Target, the Allergen V5/Tpx-1 related protein from Rhodobacterales: MENIVQIRARAEATVNNTRTARGLAPVTLDSALVAAADSHSRSMAQQRRAWHFGADGSSPMDRARRAGFVGEILGELVSETYESEVQAIATWMGSPAQRAVLLDPMARRIGMGVFQEPNNKLWWTLTVAN
Starting binder, a nanobody (VHH) numbered sequentially along the chain shown: EVQLVESGGGLVQPGGSLRLSCAASGRILSNSDMAWFRQAPGQEREFVAGIYWDDGRLLYADSVRGRFTNSRDNSKNTLYLQMNSLRAEDTAVYYCAAVTFAYSGRLSQRGGAFYWGQGTLVTVSS

Co-folded model of the target and the binder:
């Protein structure tokens, strides 16, 4: 796995390229959301399922608040893949429901988390918030 | 507003079976993961079984794998849990839950909110 700082910067830029092309305000990375998203990516790998329930029964909102985030959680996107953050975002853009999270006009802050298994499988979590 | 109503709980002997239903009302939960959780007296709520929103794939806690079957009827907006080979440790209040992750609008529960049912009691006792 590449340098995580670069991965998160590319994720932020990729989301913002799509948002600004549509006249939407850009989003910025939030460290609490990053921590919550990283933790959930690890949890999904442990569960062997890419979804929004934590292994401990936590919701996306519970995880963000536990990490110290103050604000409104607007959505969460997840992926189990061997592909990059840019490709995960492109896949999410292909689904109307998932695209609506990326293009939420209220969105201001994001967290992009990842967990890599020894076999190079990647578990992506993007948390979108106001 | 999504409302979740569980039914089908009751008293059953060890080795017996029960089928739980969770009827969802309000908006359609096609973009929501759905799951069963349970809570025994004095214990934390724990995950039991789930169903992935996009393709209906199933997930089970290790303690119930092979004994419980989760399923969804999208036409009735209903989640089911078939519980076979019940054991005393399965005694709990069973809750249906849904997690939305995409929601347009100004409601305080959009994006990542849990919707919980009221619970249905399952007692496994000889």
């Amino acid at each position: 796995m590449e340098n995580i700082v670069q991965i998160r910067a590319r994720a932020e830029a990729t989301v913002n390229n799509t948002r600004t092309a549509r006249g939407l305000a850009p989003v910025t990375l939030d460290s609490a959301l990053v921590a919550a998203a990283d933790s959930h990516s690890r949890s999904m790998a442990q569960q062997r399922r890419a979804w929004h329930f934590g292994a401990d029964g936590s919701s996306p909102m519970d995880r963000a608040r536990r990490a110290g985030f103050v604000g409104e959680i607007l959505g969460e996107l997840v992926s189990e893949t061997y592909e990059s953050e840019v490709q995960a975002i492109a896949t999410w853009m292909g689904s109307p429901a998932q695209r609506a999270v990326l293009l939420d006009p209220m969105a201001r802050r994001i967290g992009m988390g990842v967990f890599q298994e020894p076999n190079n499988k990647l578990w992506w979590t993007l948390t979108v918030a106001n | 507003e999504v409302q979740l109503v569980e039914s089908g709980g009751g008293l059953v002997q060890p080795g017996g079976s029960l089928r739980l239903s969770c009827a969802a009302s309000g908006r359609i939960l096609s973009n929501s993961d759905m799951a069963w959780f349970r809570q025994a007296p004095g214990q934390e709520r724990e995950f039991v079984a789930g169903i992935y929103w996009d393709d209906g794939r199933l997930l089970y806690a290790d303690s119930v794998r092979g004994r419980f079957t989760n399923s969804r009827d999208n036409s009735k907006n209903t989640l089911y849990l078939q519980m076979n080979s019940l054991r005393a440790e399965d005694t709990a209040v069973y809750y249906c839950a849904a997690v939305t992750f995409a929601y347009s609008g100004r409601l305080s529960q959009r994006g990542g909110a849990f919707y919980w049912g009221q619970g249905t009691l399952v007692t496994v006792s000889s």

Structures and outcomes alike are computed here; no effect described below has been tested at the bench.

The first variant is D33V + Y52R + A97V + G112M. The modelled interaction gets weaker, and the starting binder stays the baseline. There, the binder's Asp33 (CDR1) sits against the target's Trp51 and Phe53. Tyr52 (CDR2) lies on the target's Arg49 and Trp51, and its side chain hydrogen-bonds to the backbone of Ala50. Ala97 and Gly112, both in CDR3, only graze the target. The variant has no reliably modelled placement, so its new contacts can't be read. One possible factor is Met112, whose bulk may crowd a spot where glycine fits close to the target's Ser59 and Pro60.

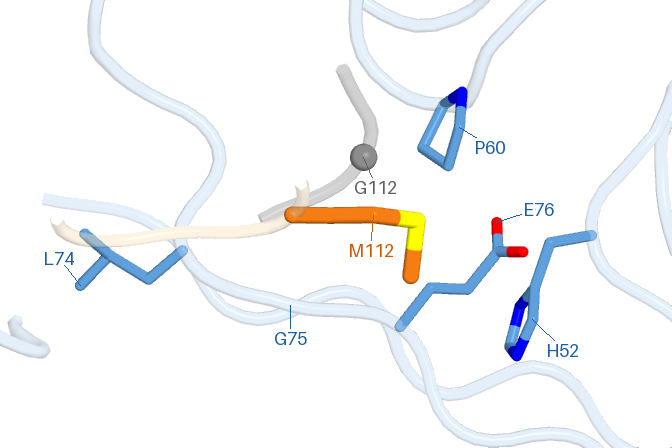
Close-up of G112M, with the old side chain in gray, the new one in orange and the target's His52, Pro60, Leu74, Gly75 and Glu76 in blue. Here and below, any dashes link polar atoms that lie close in one sampled model; some don't hold up in repeat predictions, and the text doesn't count them.

Next comes A97L + F101H + A102H, all in CDR3. Predicted binding is much stronger, and this variant becomes the baseline. Leu97 now rests on the target's Phe53 and Gly57, where Ala97 made only slight contact with Phe53. Phe101 had lain against the target's His52 and Glu76; His101 keeps just a light touch on His52. His102 reaches the target's Ala97, whereas Ala102 had no steady contact, and this added contact may contribute. The whole pose also shifts, so the gain can't be assigned to any one edit.

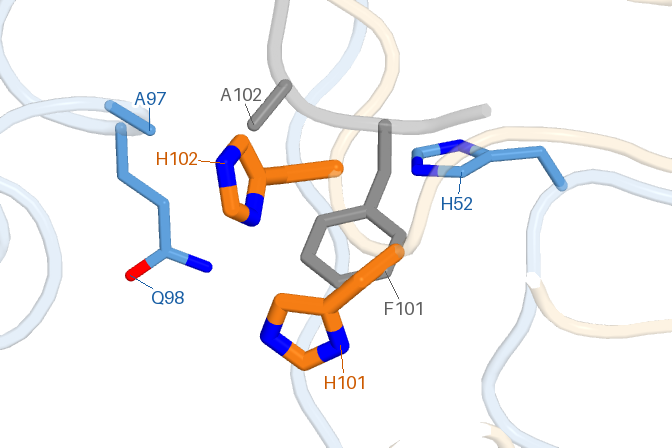
Close-up of F101H and A102H, with the old binder laid onto the new pose and the target's His52, Ala97 and Gln98 drawn.

The next variant is I51F + L97A + Y103F + G105Q. The modelled interface improves again, and the variant is the new baseline. In CDR2, Phe51 touches the target's Trp51 as lightly as Ile51 did. In CDR3, Ala97 returns and still meets the target's Phe53, though not Gly57. Phe103 keeps Tyr103's contacts with the target's His52, Pro60, Gly75 and Glu76, adds Met61, and gains backbone hydrogen bonds to His52 and Glu76. Gln105 keeps the backbone hydrogen bond to the target's Leu74 and adds side-chain contact there. Phenylalanine keeps the ring and drops the polar hydroxyl, which may suit this site.

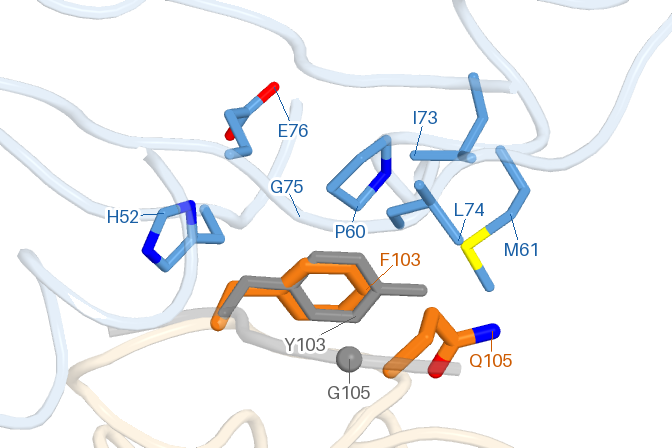
Close-up of Y103F and G105Q, with the target's His52, Pro60, Met61, Ile73, Leu74, Gly75 and Glu76 drawn.

Y52R + V99G + H102F + S104D follows. Predicted binding is much weaker, and the baseline is unchanged. In that baseline, the binder's Tyr52 lies on the target's Arg49, Val99 on His52 and Phe53, and His102 on Ala97 and Gln98, while Ser104 lightly touches Leu74, Gly75 and Val101. The model can't place the variant dependably, so no replacement contacts can be described. Gly99 has no side chain to set against the target's aromatic Phe53, which may be part of the loss.

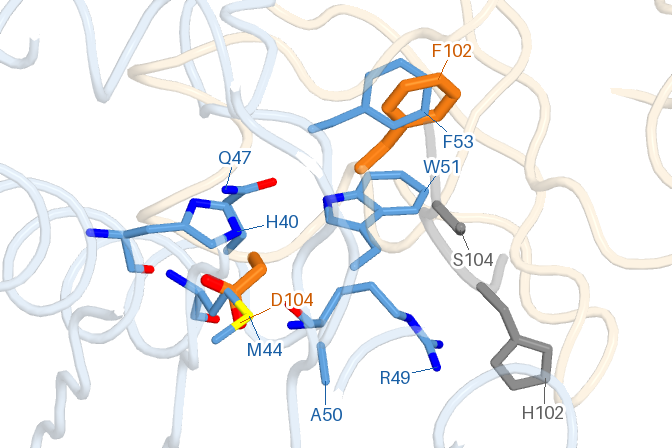
Close-up of H102F and S104D, with the variant laid onto the earlier design's pose and the target's His40, Met44, Gln47, Arg49, Ala50, Trp51 and Phe53 drawn.

The next set is D33V + F51W + A97I + R106N. The modelled interaction gets much weaker, so the baseline stays. Before the edits, the binder's Asp33 sits against the target's Trp51, Phe51 brushes the same residue, and Ala97 meets Phe53. Arg106, in CDR3, forms a salt bridge with the target's Asp104 and lies against Pro105. The predicted placement of the variant isn't trustworthy. Asn106 carries no charge and can't replace that salt bridge, a plausible contributor among four simultaneous edits.

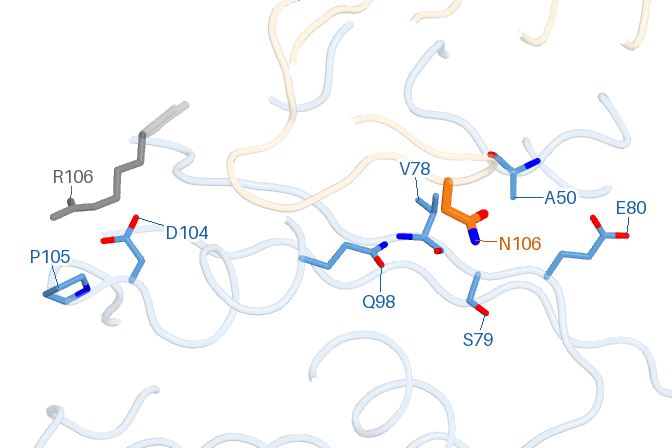
Close-up of R106N, with the variant laid onto the earlier design's pose and the target's Ala50, Val78, Ser79, Glu80, Gln98, Asp104 and Pro105 drawn.

G50N + L59Y + A97P + F114Y is tried next. The modelled interface deteriorates sharply; the baseline holds. Of the binder residues replaced, Gly50 (CDR2) is only lightly in contact with the target's Trp51, and Leu59 (CDR2) lies on Arg49 and Trp51. In CDR3, Ala97 meets the target's Phe53, and Phe114 covers Phe53, Ser58, Ser59 and Pro60. The model offers no dependable pose to compare. Proline restricts the backbone, so Pro97 may disturb the shape of CDR3, but the edits aren't separated.

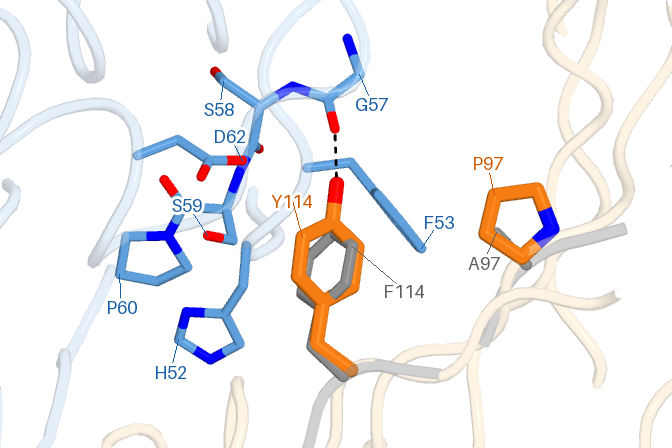
Close-up of F114Y and A97P, with the target's His52, Phe53, Gly57, Ser58, Ser59, Pro60 and Asp62 drawn.

Another variant pairs L59V + H102K. Predicted binding is much weaker, and the baseline remains in place. This time the pose is readable. Val59 keeps Leu59's contacts with the target's Arg49 and Trp51. Lys102 leaves the target's Ala97 and Gln98 for Ala100. Elsewhere the binder's Phe37 loses Asp56, and the backbone hydrogen bond from His101 to the target's His52 disappears. A charged lysine may suit an alanine surface poorly, though the contacts alone don't account for so large a drop.

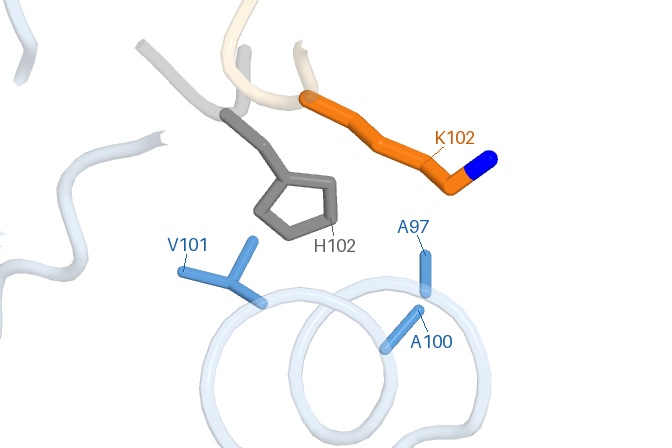
Close-up of H102K, with the old binder laid onto the new pose and the target's Ala97, Ala100 and Val101 drawn.

Then comes Y52R + F114S. The modelled interaction gets stronger, and this variant takes over as the baseline. Tyr52 had rested on the target's Arg49; Arg52 lies on Trp51, and its side chain hydrogen-bonds to the backbone of Ala50. Phe114 gives up its broad contact with the target, leaving Ser114 just touching Ser59 and Asp62. The pose shifts, and the binder's Asp33 gains contact with the target's His52 and Phe53, including a side-chain hydrogen bond to the His52 backbone. The smaller Ser114 may let the two surfaces settle better, but the pair isn't tested separately.

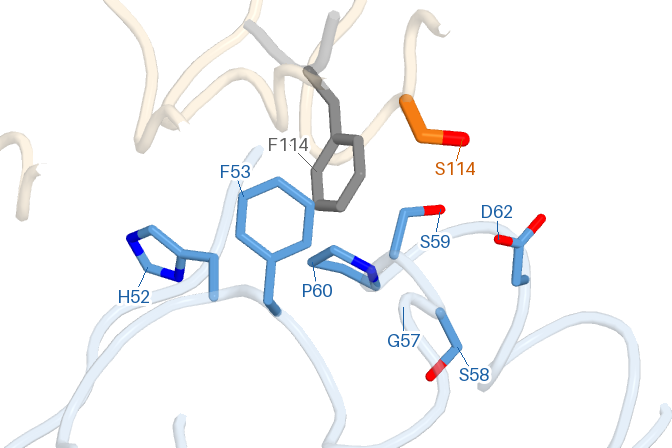
Close-up of F114S, with the target's His52, Phe53, Gly57, Ser58, Ser59, Pro60 and Asp62 drawn.

W53R + V99S + A113T is the next variant. The modelled interface becomes much worse, and the baseline is kept. In CDR2, Trp53 rests on the target's Ala97, while Arg53 finds no steady contact. In CDR3, Val99 covers the target's His52, Phe53, Ser59 and Pro60; Ser99 keeps only the first two, though its side chain hydrogen-bonds to the His52 backbone. Thr113, like Ala113, makes only marginal contact. Serine is smaller and more polar than valine, which probably suits the target's Phe53 less well.

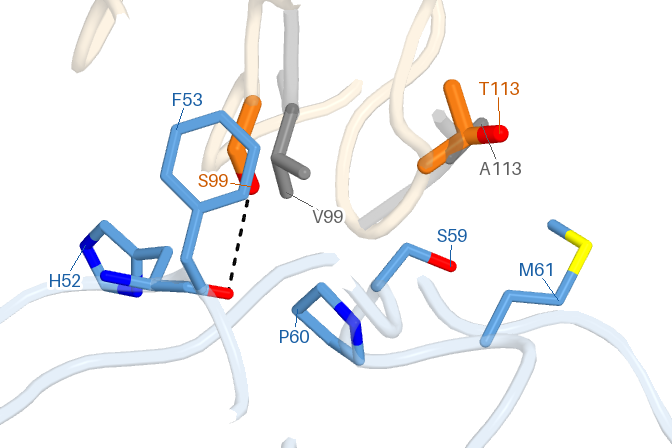
Close-up of V99S and A113T, with the target's His52, Phe53, Ser59, Pro60 and Met61 drawn.

The edits F51L + R52Y + H102Y come next. Predicted binding is weaker, and the baseline doesn't change. Leu51 touches the target's Trp51 as faintly as Phe51 does. Tyr52 stays on Trp51 but loses Arg52's hydrogen bond to the backbone of the target's Ala50, a possible reason for the decline. Tyr102 actually gains contacts: it keeps the target's Ala100, Val101 and the hydrogen bond to Asp104, then adds Leu74 and a hydrogen bond to the Ala100 backbone. More contact here doesn't bring a better prediction.

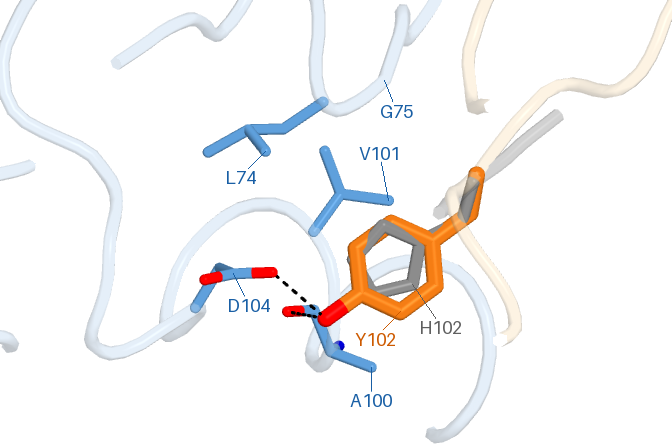
Close-up of H102Y, with the target's Leu74, Gly75, Ala100, Val101 and Asp104 drawn.

V99G + H102F + A113Y changes three CDR3 positions. The modelled interaction gets much weaker, leaving the baseline as it is. The baseline's Val99 covers the target's His52, Phe53, Ser59 and Pro60. His102 lies on the target's Ala100 and Val101 and hydrogen-bonds to Asp104, while Ala113 has slight contact with Ser59 and Met61. No trustworthy pose comes out for the variant. Phe102 has no polar side-chain group to replace the hydrogen bond to Asp104, which may matter alongside the other changes.

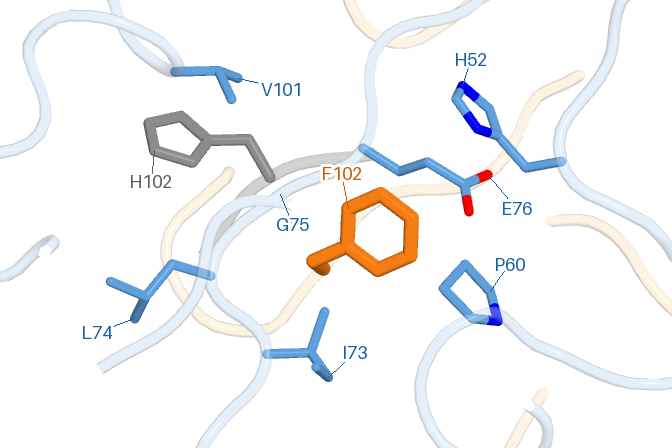
Close-up of H102F, with the target's His52, Pro60, Ile73, Leu74, Gly75, Glu76 and Val101 drawn.

A97I + S114K is next, again in CDR3. The modelled interface deteriorates greatly, so the baseline stands. Ile97 keeps Ala97's contact with the target's Phe53. Lys114 even gains a salt bridge with the target's Asp62, where Ser114 had only a light touch. Meanwhile the binder's framework Trp116 loses its contact with the target's Gly57. Both new side chains are larger, and that extra bulk may disturb the fit. The visible contacts don't explain the size of the loss.

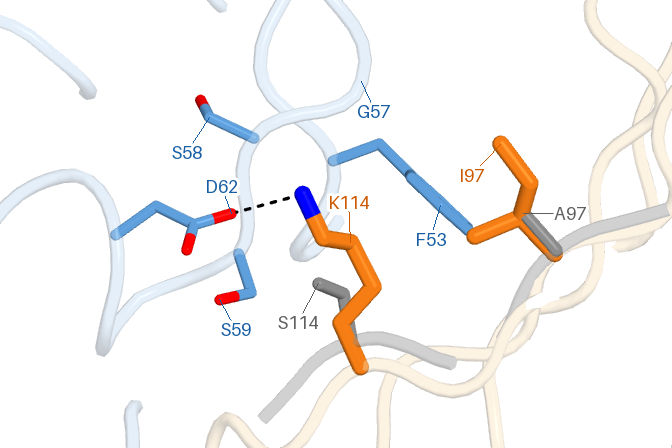
Close-up of S114K and A97I, with the target's Phe53, Gly57, Ser58, Ser59 and Asp62 drawn.

The next variant is A98P + F103M. Predicted binding is much weaker, and the baseline is retained. Ala98 has only slight contact with the target's Phe53. Phe103 does more: it lies on the target's Leu74 and Met106 and shares a backbone hydrogen bond with Leu74. The variant's pose is too uncertain to show what replaces these contacts. Methionine is hydrophobic but lacks an aromatic ring, which may make it a poorer substitute, though Pro98 changes at the same time.

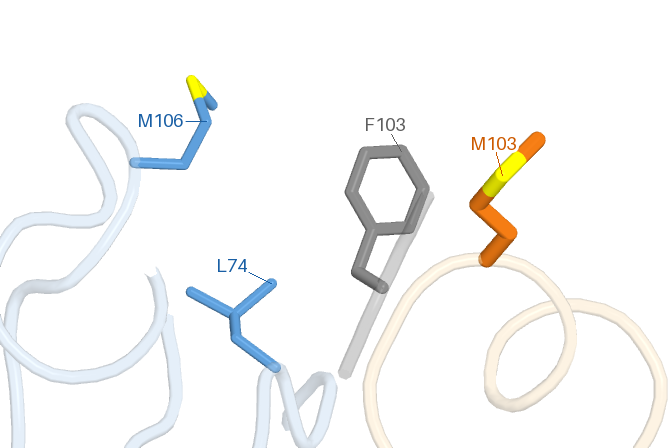
Close-up of F103M, with the target's Leu74 and Met106 drawn.

D33G + V99R + F103M + G112Y follows. The modelled interaction gets far weaker; the baseline is still the same. The binder's Asp33 contacts the target's Trp51, His52 and Phe53 and hydrogen-bonds through its side chain to the His52 backbone. Val99 and Phe103 supply the hydrophobic contacts already described, and Gly112 makes backbone hydrogen bonds to the target's Ser59 and Met61. The model has no firm pose for the variant. Arg99 brings a charge to a spot where uncharged valine lies on Phe53, a likely mismatch.

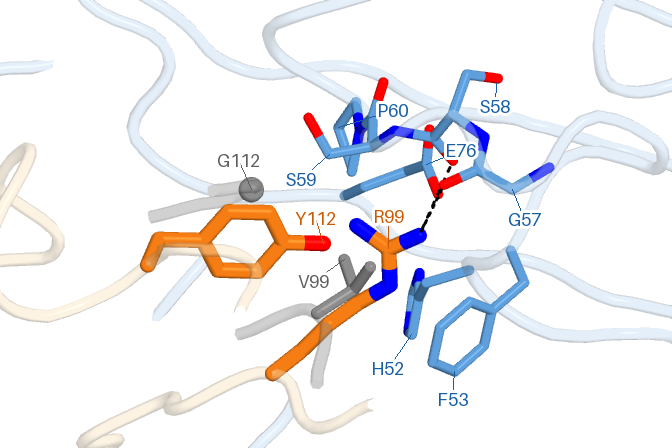
Close-up of V99R and G112Y, with the target's His52, Phe53, Gly57, Ser58, Ser59, Pro60 and Glu76 drawn.

Now M34F + R52W + R110F + G112I. The modelled interface is much poorer, and the baseline stays put. Phe34 (CDR1) touches the target's Trp51 and Phe53 as lightly as Met34. Trp52 rests on the target's Ala50 but loses Arg52's hydrogen bond. Phe110 has no steady contact, so Arg110's salt bridge with the target's Glu72 is gone. Ile112 lies on the target's Pro60 and Gly75 without Gly112's backbone hydrogen bonds. Those from the binder's His101 to Glu76 and Phe103 to Leu74 vanish too. The bulk of Ile112 may push CDR3 out of place.

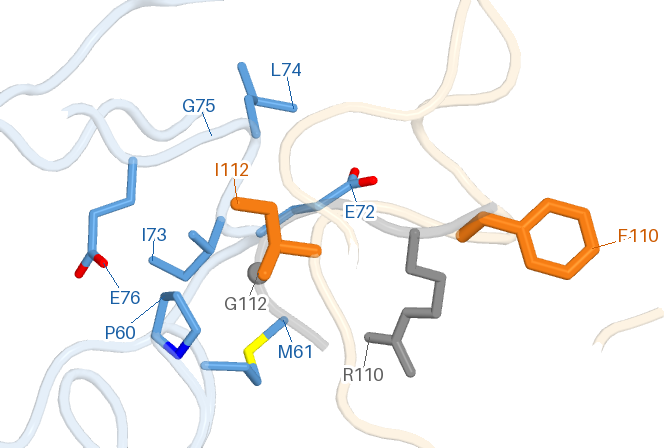
Close-up of G112I and R110F, with the target's Pro60, Met61, Glu72, Ile73, Leu74, Gly75 and Glu76 drawn.

G50Y + H101N + F103L + R110F is tested next. Predicted binding is much weaker, with no change of baseline. In the baseline, the binder's His101 lies on the target's His52 and Val101 and shares a backbone hydrogen bond with Glu76. Arg110 lies on Met61 and pairs with Glu72, despite the like charge of nearby Arg65. The variant's pose can't be relied on. Uncharged Phe110 can't restore the salt bridge, one plausible cost among the four edits.

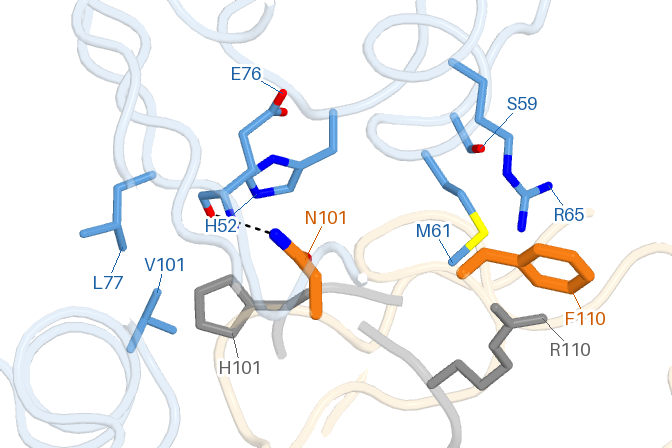
Close-up of H101N and R110F, with the target's His52, Ser59, Met61, Arg65, Glu76, Leu77 and Val101 drawn.

G50Y + A98F + G111K + S114Q puts a larger side chain at each of four positions. The modelled interaction gets much weaker, and the baseline is kept. All four original residues make only light contact: the binder's Gly50 with the target's Trp51, Ala98 with Phe53, Gly111 with Met61, Ile73 and Leu74, and Ser114 with Ser59 and Asp62. No dependable pose shows where the new side chains go. Crowding is a reasonable inference, but the contacts can't confirm it.

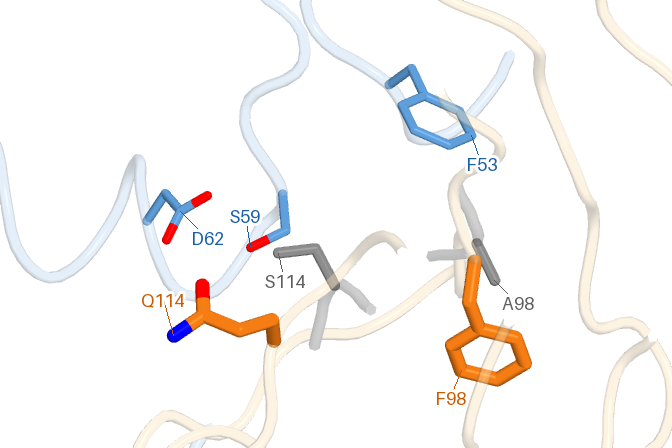
Close-up of S114Q and A98F, with the variant laid onto the earlier design's pose and the target's Phe53, Ser59 and Asp62 drawn.

The best design overall is the Y52R + F114S variant, which also carries the earlier I51F, F101H, A102H, Y103F and G105Q. Its predicted binding is much stronger than that of the starting binder.

Final binder: EVQLVESGGGLVQPGGSLRLSCAASGRILSNSDMAWFRQAPGQEREFVAGFRWDDGRLLYADSVRGRFTNSRDNSKNTLYLQMNSLRAEDTAVYYCAAVTHHFSQRLSQRGGASYWGQGTLVTVSS

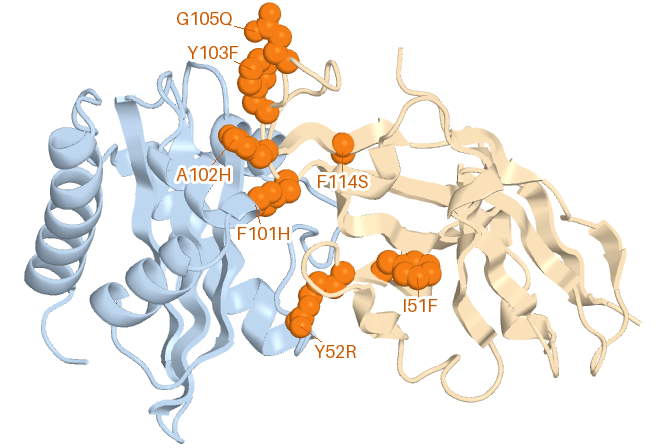
The whole final complex, with the target in pale blue, the binder in pale orange and the side chains that differ from the start as orange spheres.

What the predictions favor is a binder that covers the target's aromatic patch, Trp51, His52 and Phe53, while CDR3 runs along Leu74 to Glu76 and reaches Asp104. Nearly every lesson comes from combined edits, so each is a lead rather than a rule.

At the aromatic patch, the predictions favor Asp33, Leu59 and a hydrophobic Val99. Glycine, serine and arginine at 99 all appear in weaker variants. Ala97 is the safest choice there: leucine came with one gain, but the return to alanine came with another, and valine, isoleucine and proline all accompany losses. Arg52 looks useful for its hydrogen bond to Ala50, but only in the later setting, since the same residue also features in two weaker variants.

Along the rest of CDR3, an aromatic Phe103 is favored over methionine or leucine, and histidine at 101 and 102 over the alternatives tried after it. Arg106 and Arg110 are worth keeping where they can pair with the target's acids, Asp104 and Glu72. Gly112 should stay small so that its backbone can hydrogen-bond to the target, and Ser114 is favored over phenylalanine, tyrosine, lysine and glutamine.

What to avoid is bulk at the tight positions 50, 98, 111 and 112, and loss of charge at 106 and 110. A new contact isn't proof of a gain either: Lys114 wins a salt bridge and Tyr102 an extra hydrogen bond, yet both belong to variants with weaker predicted binding.